# Editing a minibinder against an HTH Mu-type domain protein

The surface covered by the starting binder was largely helical, with hydrophobic patches on either side of a polar one. It belonged to an HTH Mu-type domain-containing protein from Pasteurellaceae.

Target: MKEWYTLKELLAVGGLPSTPQGIILYAKRDKWRRRRVAGVKGNIFEYYVYDMPKSVQCSLGVTQEALLQQEVIDDIQKENENFLNKILSDIKNVLVNNGVSKIRENSSVTKEEEALLSYYRKSSEKDKTIILNMAETIYKTSNN

Starting binder: SAIAELLEMILELLRRQRRVLRRVRAAIEEFIAEAESEEEREYYREELEKVRQVQRQNRENTRLARELLEIAREQERNQ

Predicted complex (target, then binder):
């Protein structure tokens, strides 16, 4: 497991200064262990990751918490924006078309199937695939 | 009905999202509390606001899905 990081590797890390000089000063102030990189020309130093703040350790992927934060938030946001908001809107319009108009709006749309087809056709290719997979799963579940 | 079953699956997805968002928010709040620099705190405050926005979306979607499920079940009874 990687435990030592160079200044270059630390420059893009949230929670640290954005300049090499700033990181060096921060490391000095907090007494991070450092070592010289062997087999490389010049005086290049690495810093020990477990002397860094826990939040920086997570940003470097040393703990699972940082990976969980970024991937999960992005995945959920993508689910909501690309799929859930659309399918819920489609279901609402279908139910309103069936004559129950008191939930949100007085607008009417065409028949249930036509509404679903309209939103499917307007969806991205990725969202079309998700909609088809959901419909297939529902059909298979209903017929077993 | 197929619509009611779809909404129940959506509600389960929304419950999973809610549990995960709560854990992520708690972790970010802990990082803010433990932060030793203002740069670190400011970074995580921005992340916290992003999580709060997604939590609001989740609550709104959950409310809507529950309302639609009620309507779908009522329509099913009237058939």
């Amino acid at each position: 497991m990687k435990e030592w990081y160079t200044l270059k590797e630390l420059l893009a890390v949230g929670g640290l200064p954005s300049t090499p000089q700033g990181i060096i000063l921060y490391a000095k102030r907090d007494k991070w262990r450092r070592r010289r990189v062997a087999g490389v020309k010049g005086n290049i130093f690495e810093y020990y990751v477990y002397d860094m703040p826990k939040s920086v350790q997570c940003s470097l992927g040393v703990t699972q918490e940082a990976l969980l934060q970024q991937e999960v938030i992005d995945d959920i946001q993508k689910e909501n924006e690309n799929f859930l908001n659309k399918i819920l809107s489609d279901i609402k319009n279908v139910l309103v078309n069936n004559g129950v108009s008191k939930i949100r709006e007085n607008s009417s749309v065409t028949k249930e199937e036509e509404a679903l087809l309209s939103y499917y056709r307007k969806s991205s290719e990725k969202d079309k695939t998700i909609i088809l997979n959901m419909a297939e799963t529902i059909y298979k579940t209903s017929n077993n | 009905s197929a619509i009611a079953e779809l909404l129940e699956m959506i509600l389960e997805l929304l419950r999973r999202q809610r549990r995960v968002l709560r854990r992520v928010r708690a972790a970010i709040e802990e990082f803010i509390a433990e932060a030793e620099s203002e740069e670190e705190r400011e970074y995580y405050r921005e992340e916290l606001e992003k999580v709060r926005q997604v939590q609001r979306q989740n609550r709104e979607n959950t409310r809507l899905a529950r309302e639609l499920l009620e309507i779908a079940r009522e329509q099913e009874r009237n058939q």

The 79-residue binder laid two helices against the target's hydrophobic I73 and I76, polar E79 and N80, and hydrophobic L84, L88, I91 and L95. All structures and binding outcomes here were computed, not measured. Each variant was compared with its parent sequence, the best design up to that point.

## 1. F31M and E39M

When F31M and E39M were modeled, the complex was stabilized. On helix 1, position 31 left target K54, S55 and C58 for E65. On helix 2, M39 settled against target L16, P17 and Y26, where glutamate had made little contact. Flexible, nonpolar methionine may have fitted better at either site. Both edits were kept.

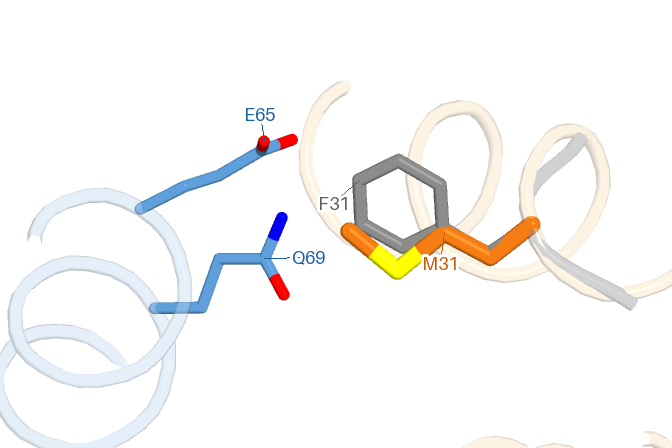
F31M near target E65 and Q69, overlaid with the old side chain gray, the new orange and the target blue. Dashes in these pictures mark polar contacts in a single prediction; a bond that most other predictions lack is treated as absent in the text.

## 2. E5R and Y43F

The predicted effect of E5R and Y43F on binding was neutral. Position 5 had no steady partner before or after. Removing the hydroxyl at 43 cost a hydrogen bond to the target's S59 backbone, and the surrounding packing disappeared too. The contacts did not explain this tolerance. Neither edit was kept.

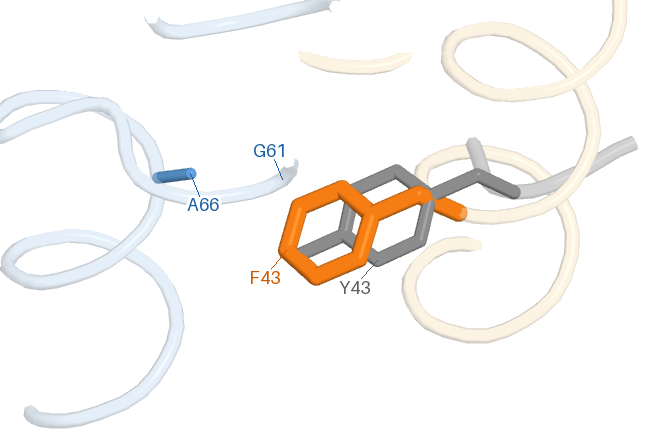
Y43F, overlaid near target G61 and A66.

## 3. V24W and Y43Q

Next to the parent sequence, the V24W and Y43Q variant was predicted to bind worse. Position 24 traded target I73 for Q69, Q43 held none of tyrosine's contacts, and the binder shifted. Tryptophan may have been too bulky, though neither edit was tested alone. Both were dropped.

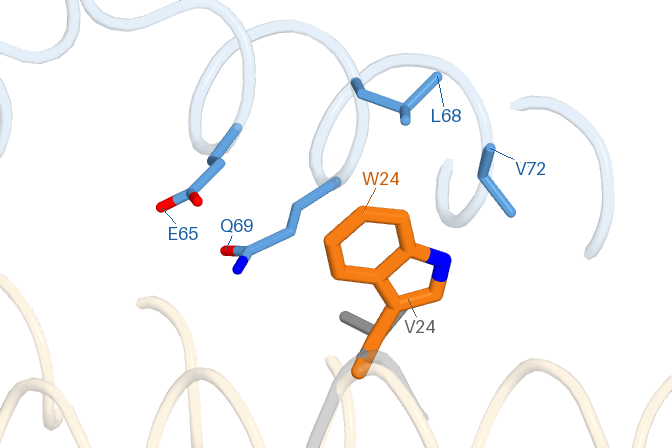
V24W, overlaid near target E65, L68, Q69 and V72.

## 4. E40A and Q75I

For E40A with Q75I, computed binding was on par with the parent sequence, which stayed. A40 gave up target P53 and S55, and nonpolar I75 lost hydrogen bonds to target N98 and the L95 backbone. The binder moved and gained bonds to target N80 and N85, perhaps compensating.

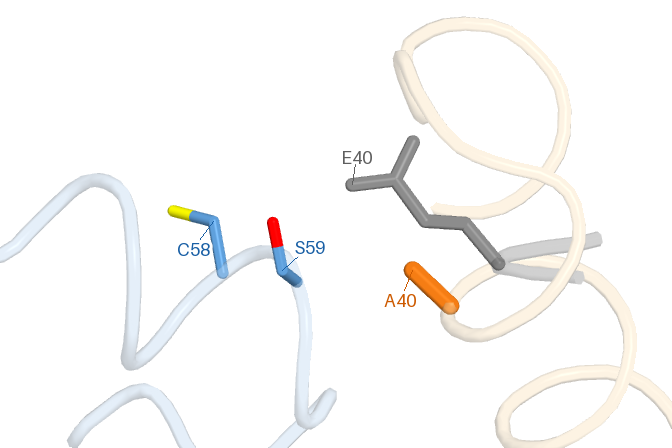
E40A, overlaid near target C58 and S59.

## 5. Y43Q and E47Q

Built from the parent sequence, the Y43Q and E47Q variant was the stronger predicted binder. In a shifted pose, both helix 2 glutamines met target M1. Q43 left tyrosine's site to hydrogen-bond with the target's K2 backbone. Q47 bonded to the target's A66 backbone and to Q70, which glutamate had only grazed.

Unlike glutamate, glutamine can donate a hydrogen bond to a backbone carbonyl. Since Q43 had found no partner alongside W24, its contacts probably depended on this pose. Both edits were kept.

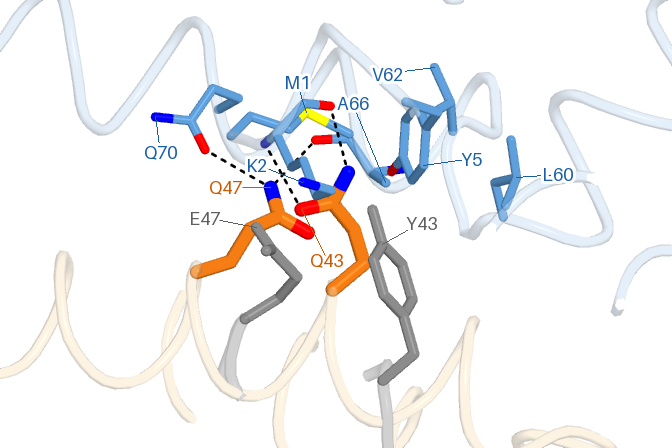
Y43Q and E47Q with target M1, K2, A66 and Q70.

## 6. L13I and R25E

Swapping in L13I and R25E left predicted binding about the same. I13, branched nearer the backbone, only brushed target E79 and L84, where leucine had packed. Position 25 had no lasting contact, which may explain why reversing its charge was tolerated. The parent sequence stood.

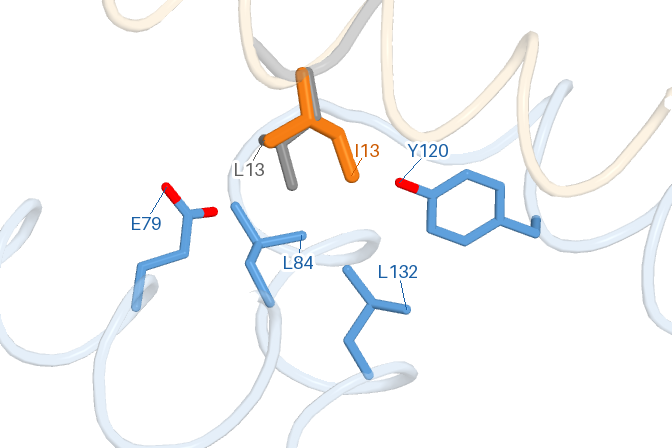
L13I, overlaid near target E79 and L84.

## 7. I10V and V24A

When I10V and V24A were modeled, the complex was essentially unaffected. V10 held target L84 but lost I87 and L88, while A24 retained little of valine's contact with target Q69, V72 and I73. Helix 1 apparently had packing to spare, but neither edit was adopted.

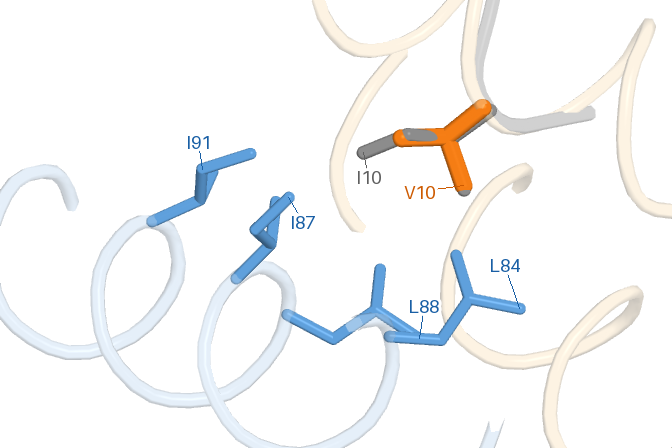
I10V with target L84, I87, L88 and I91.

## 8. Q57F and A65E

The effect of Q57F and A65E on predicted binding was a large reduction, and both were discarded. Q57 had hydrogen-bonded to target N80, and A65 had lain near target L88. The variant could not be placed reliably, so blaming a lost bond or a charge beside leucine remains conjecture.

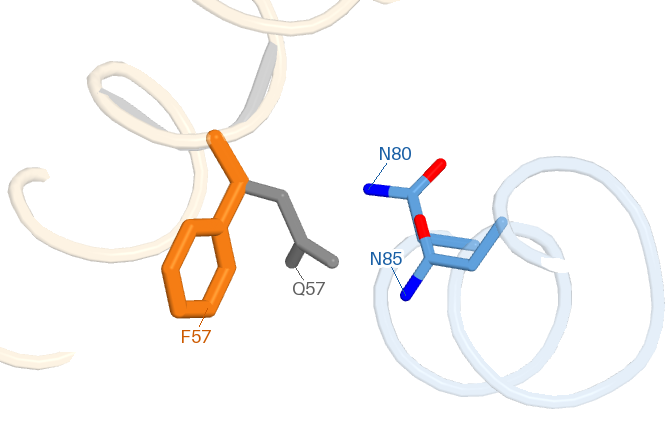
Q57F laid onto the earlier pose, near target N80 and N85.

## 9. L7I and N78T

Compared with the parent sequence, the L7I and N78T variant bound about equally well in the model. Isoleucine preserved leucine's hydrophobic contact with target I91. Near the binder's end, position 78 lost a seemingly dispensable backbone hydrogen bond with target K102. Neither edit was retained.

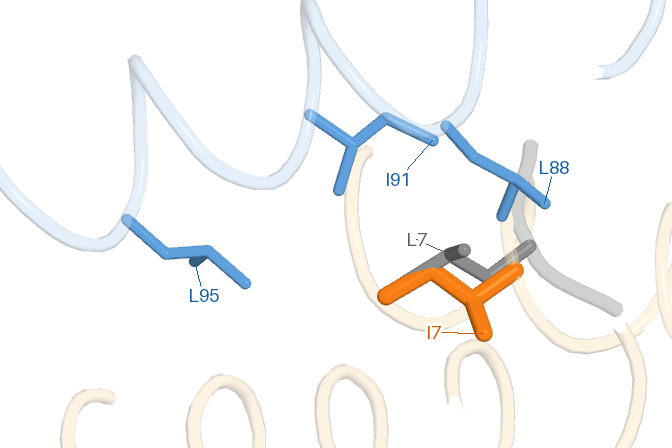
L7I with target L88, I91 and L95.

## 10. Q43F and Q57L

With Q43F and Q57L, predicted binding was weaker, so the parent sequence stayed. F43 abandoned target M1 and K2 for G14, S55 and S59, where tyrosine had once sat. L57 touched target N80 and E81 but lost the hydrogen bond to N80. Nonpolar packing apparently failed to replace one or both amides.

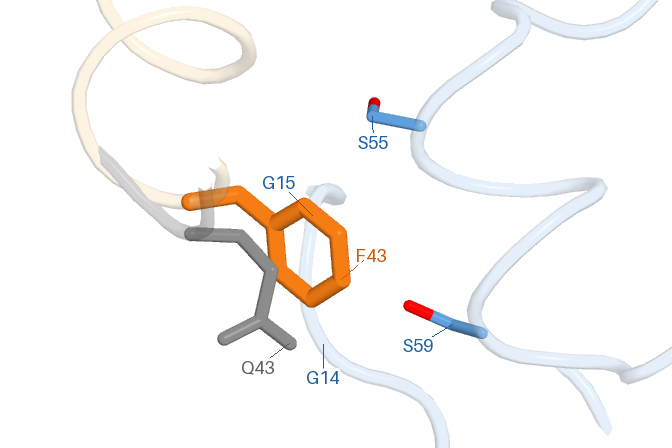
Q43F, overlaid near target G14, S55 and S59.

## 11. E40D and I71V

The variant built with E40D and I71V was a far weaker predicted binder and was rejected. Each side chain lost one carbon. D40 no longer reached target G61, while V71 still met target L95. Binder Y44 also lost G61, and loop residue S37 its bond to the target's S59 backbone. This suggested loosening near the binder's loop, without fully explaining so large a drop.

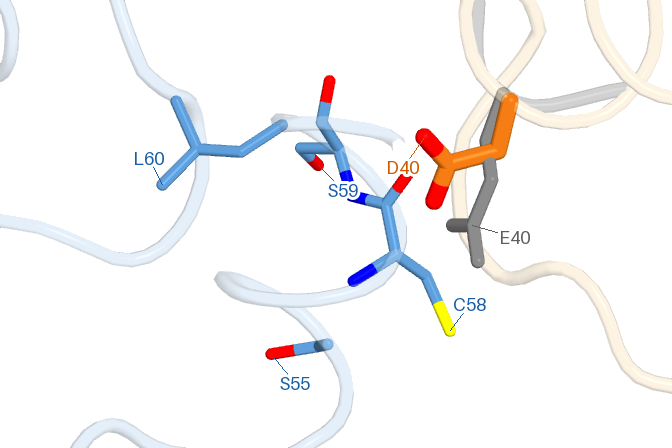
E40D, overlaid near target S59 and L60.

## 12. Q17E and Q57A

Introducing Q17E and Q57A weakened predicted binding. Q17 had hydrogen-bonded to target E79 and N80; E17 still rested on target I76 but placed a negative charge beside E79. A57 removed another bond to N80. Repulsion and lost bonds were both plausible causes, and neither edit survived.

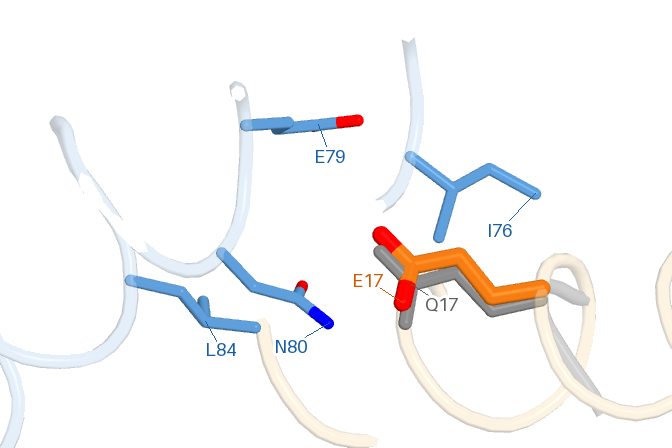
Q17E with target I76, E79 and N80.

## 13. I10V and K50Q

When I10V and K50Q were modeled, the complex was stabilized, and both were kept. V10 again held only target L84. On helix 2, Q50 preserved lysine's contacts with target I73 and Q77 and added a hydrogen bond to Q70. An amide both donates and accepts, which may suit these glutamines. The earlier neutral result involving I10V pointed toward K50Q, without isolating it.

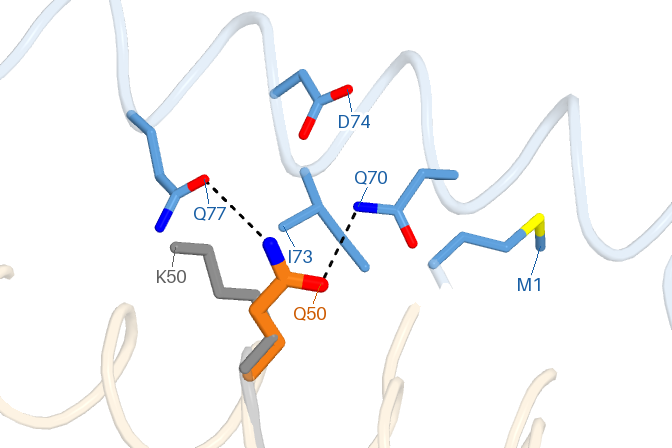
K50Q with target Q70, I73 and Q77.

## 14. L6I and V51N

The predicted effect of L6I and V51N was reduced binding. I6 kept target I91 but lost I87, and N51 scarcely reached target I73, against which valine had packed. A polar amide probably suited that hydrophobic spot poorly, though either edit could have been responsible. Both were dropped.

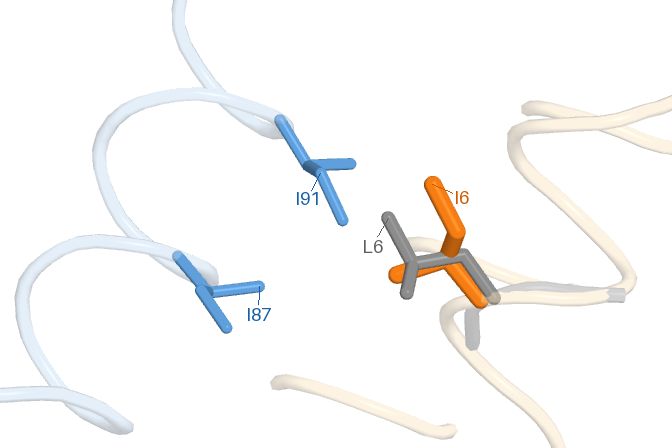
L6I with target I87 and I91.

## 15. V10A and Y44L

Next to the parent sequence, the V10A and Y44L variant was predicted to bind worse. A10 only skimmed target L84, while L44 lost target G61 and most contact with A66. One or both side chains may have become too small, and the parent sequence remained.

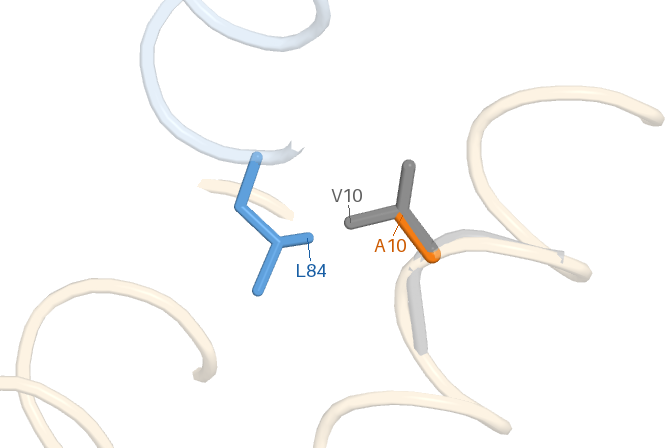
V10A, overlaid near target L84.

## 16. M31K and L68W

For M31K with L68W, computed binding was weaker, and neither was kept. K31 formed a salt bridge with target E65 but lost A66. W68 added target L88, I103 and R104 to leucine's partners, yet binder I3 and L6 lost target L95 and I91, respectively. Tryptophan may have crowded helix 1, or lysine's salt bridge may not have repaid the cost of shedding water.

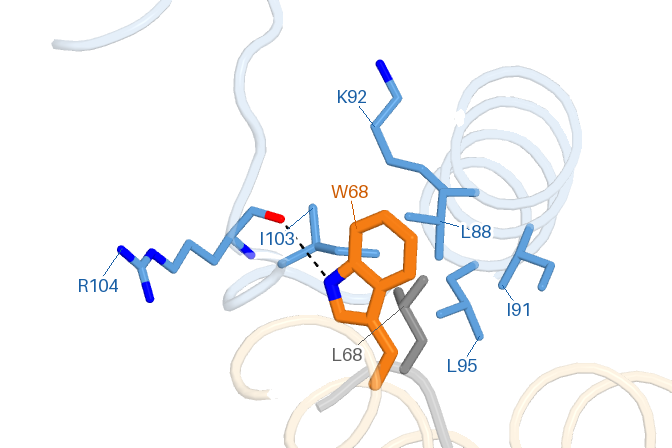
L68W with target L88, I91, L95, I103 and R104.

## What this target wants

The best design was variant 13, carrying I10V, F31M, E39M, Y43Q, E47Q and K50Q. It was predicted to bind far better than the starting design, with a confidently modeled interface.

Final binder: SAIAELLEMVLELLRRQRRVLRRVRAAIEEMIAEAESEMEREQYREQLEQVRQVQRQNRENTRLARELLEIAREQERNQ

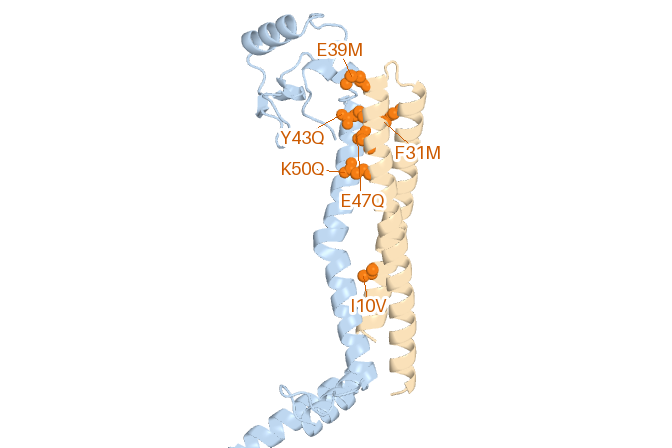
The final complex, with the target pale blue, the binder pale orange and changed side chains as orange spheres.

The predictions favored medium-sized aliphatic side chains at binder positions 3, 6, 7, 10, 64, 68 and 71 along the target's L84 to L95 stretch, and at 20, 21, 24, 51 and 54 around target I73 and I76. Polar sites favored glutamine: binder 17 and 57 near target N80, 47 and 50 near target Q70, and 43 at the target's N-terminus. Around the binder's loop, the preferred combination was M31, M39, E40 and Y44.

Because edits came in pairs, the warnings are tentative. The predictions argued against an acid facing target E79, nonpolar replacements for binder Q57, tryptophan at 24 or 68, a polar residue at 51, and the paired trimming of E40D with I71V or V10A with Y44L.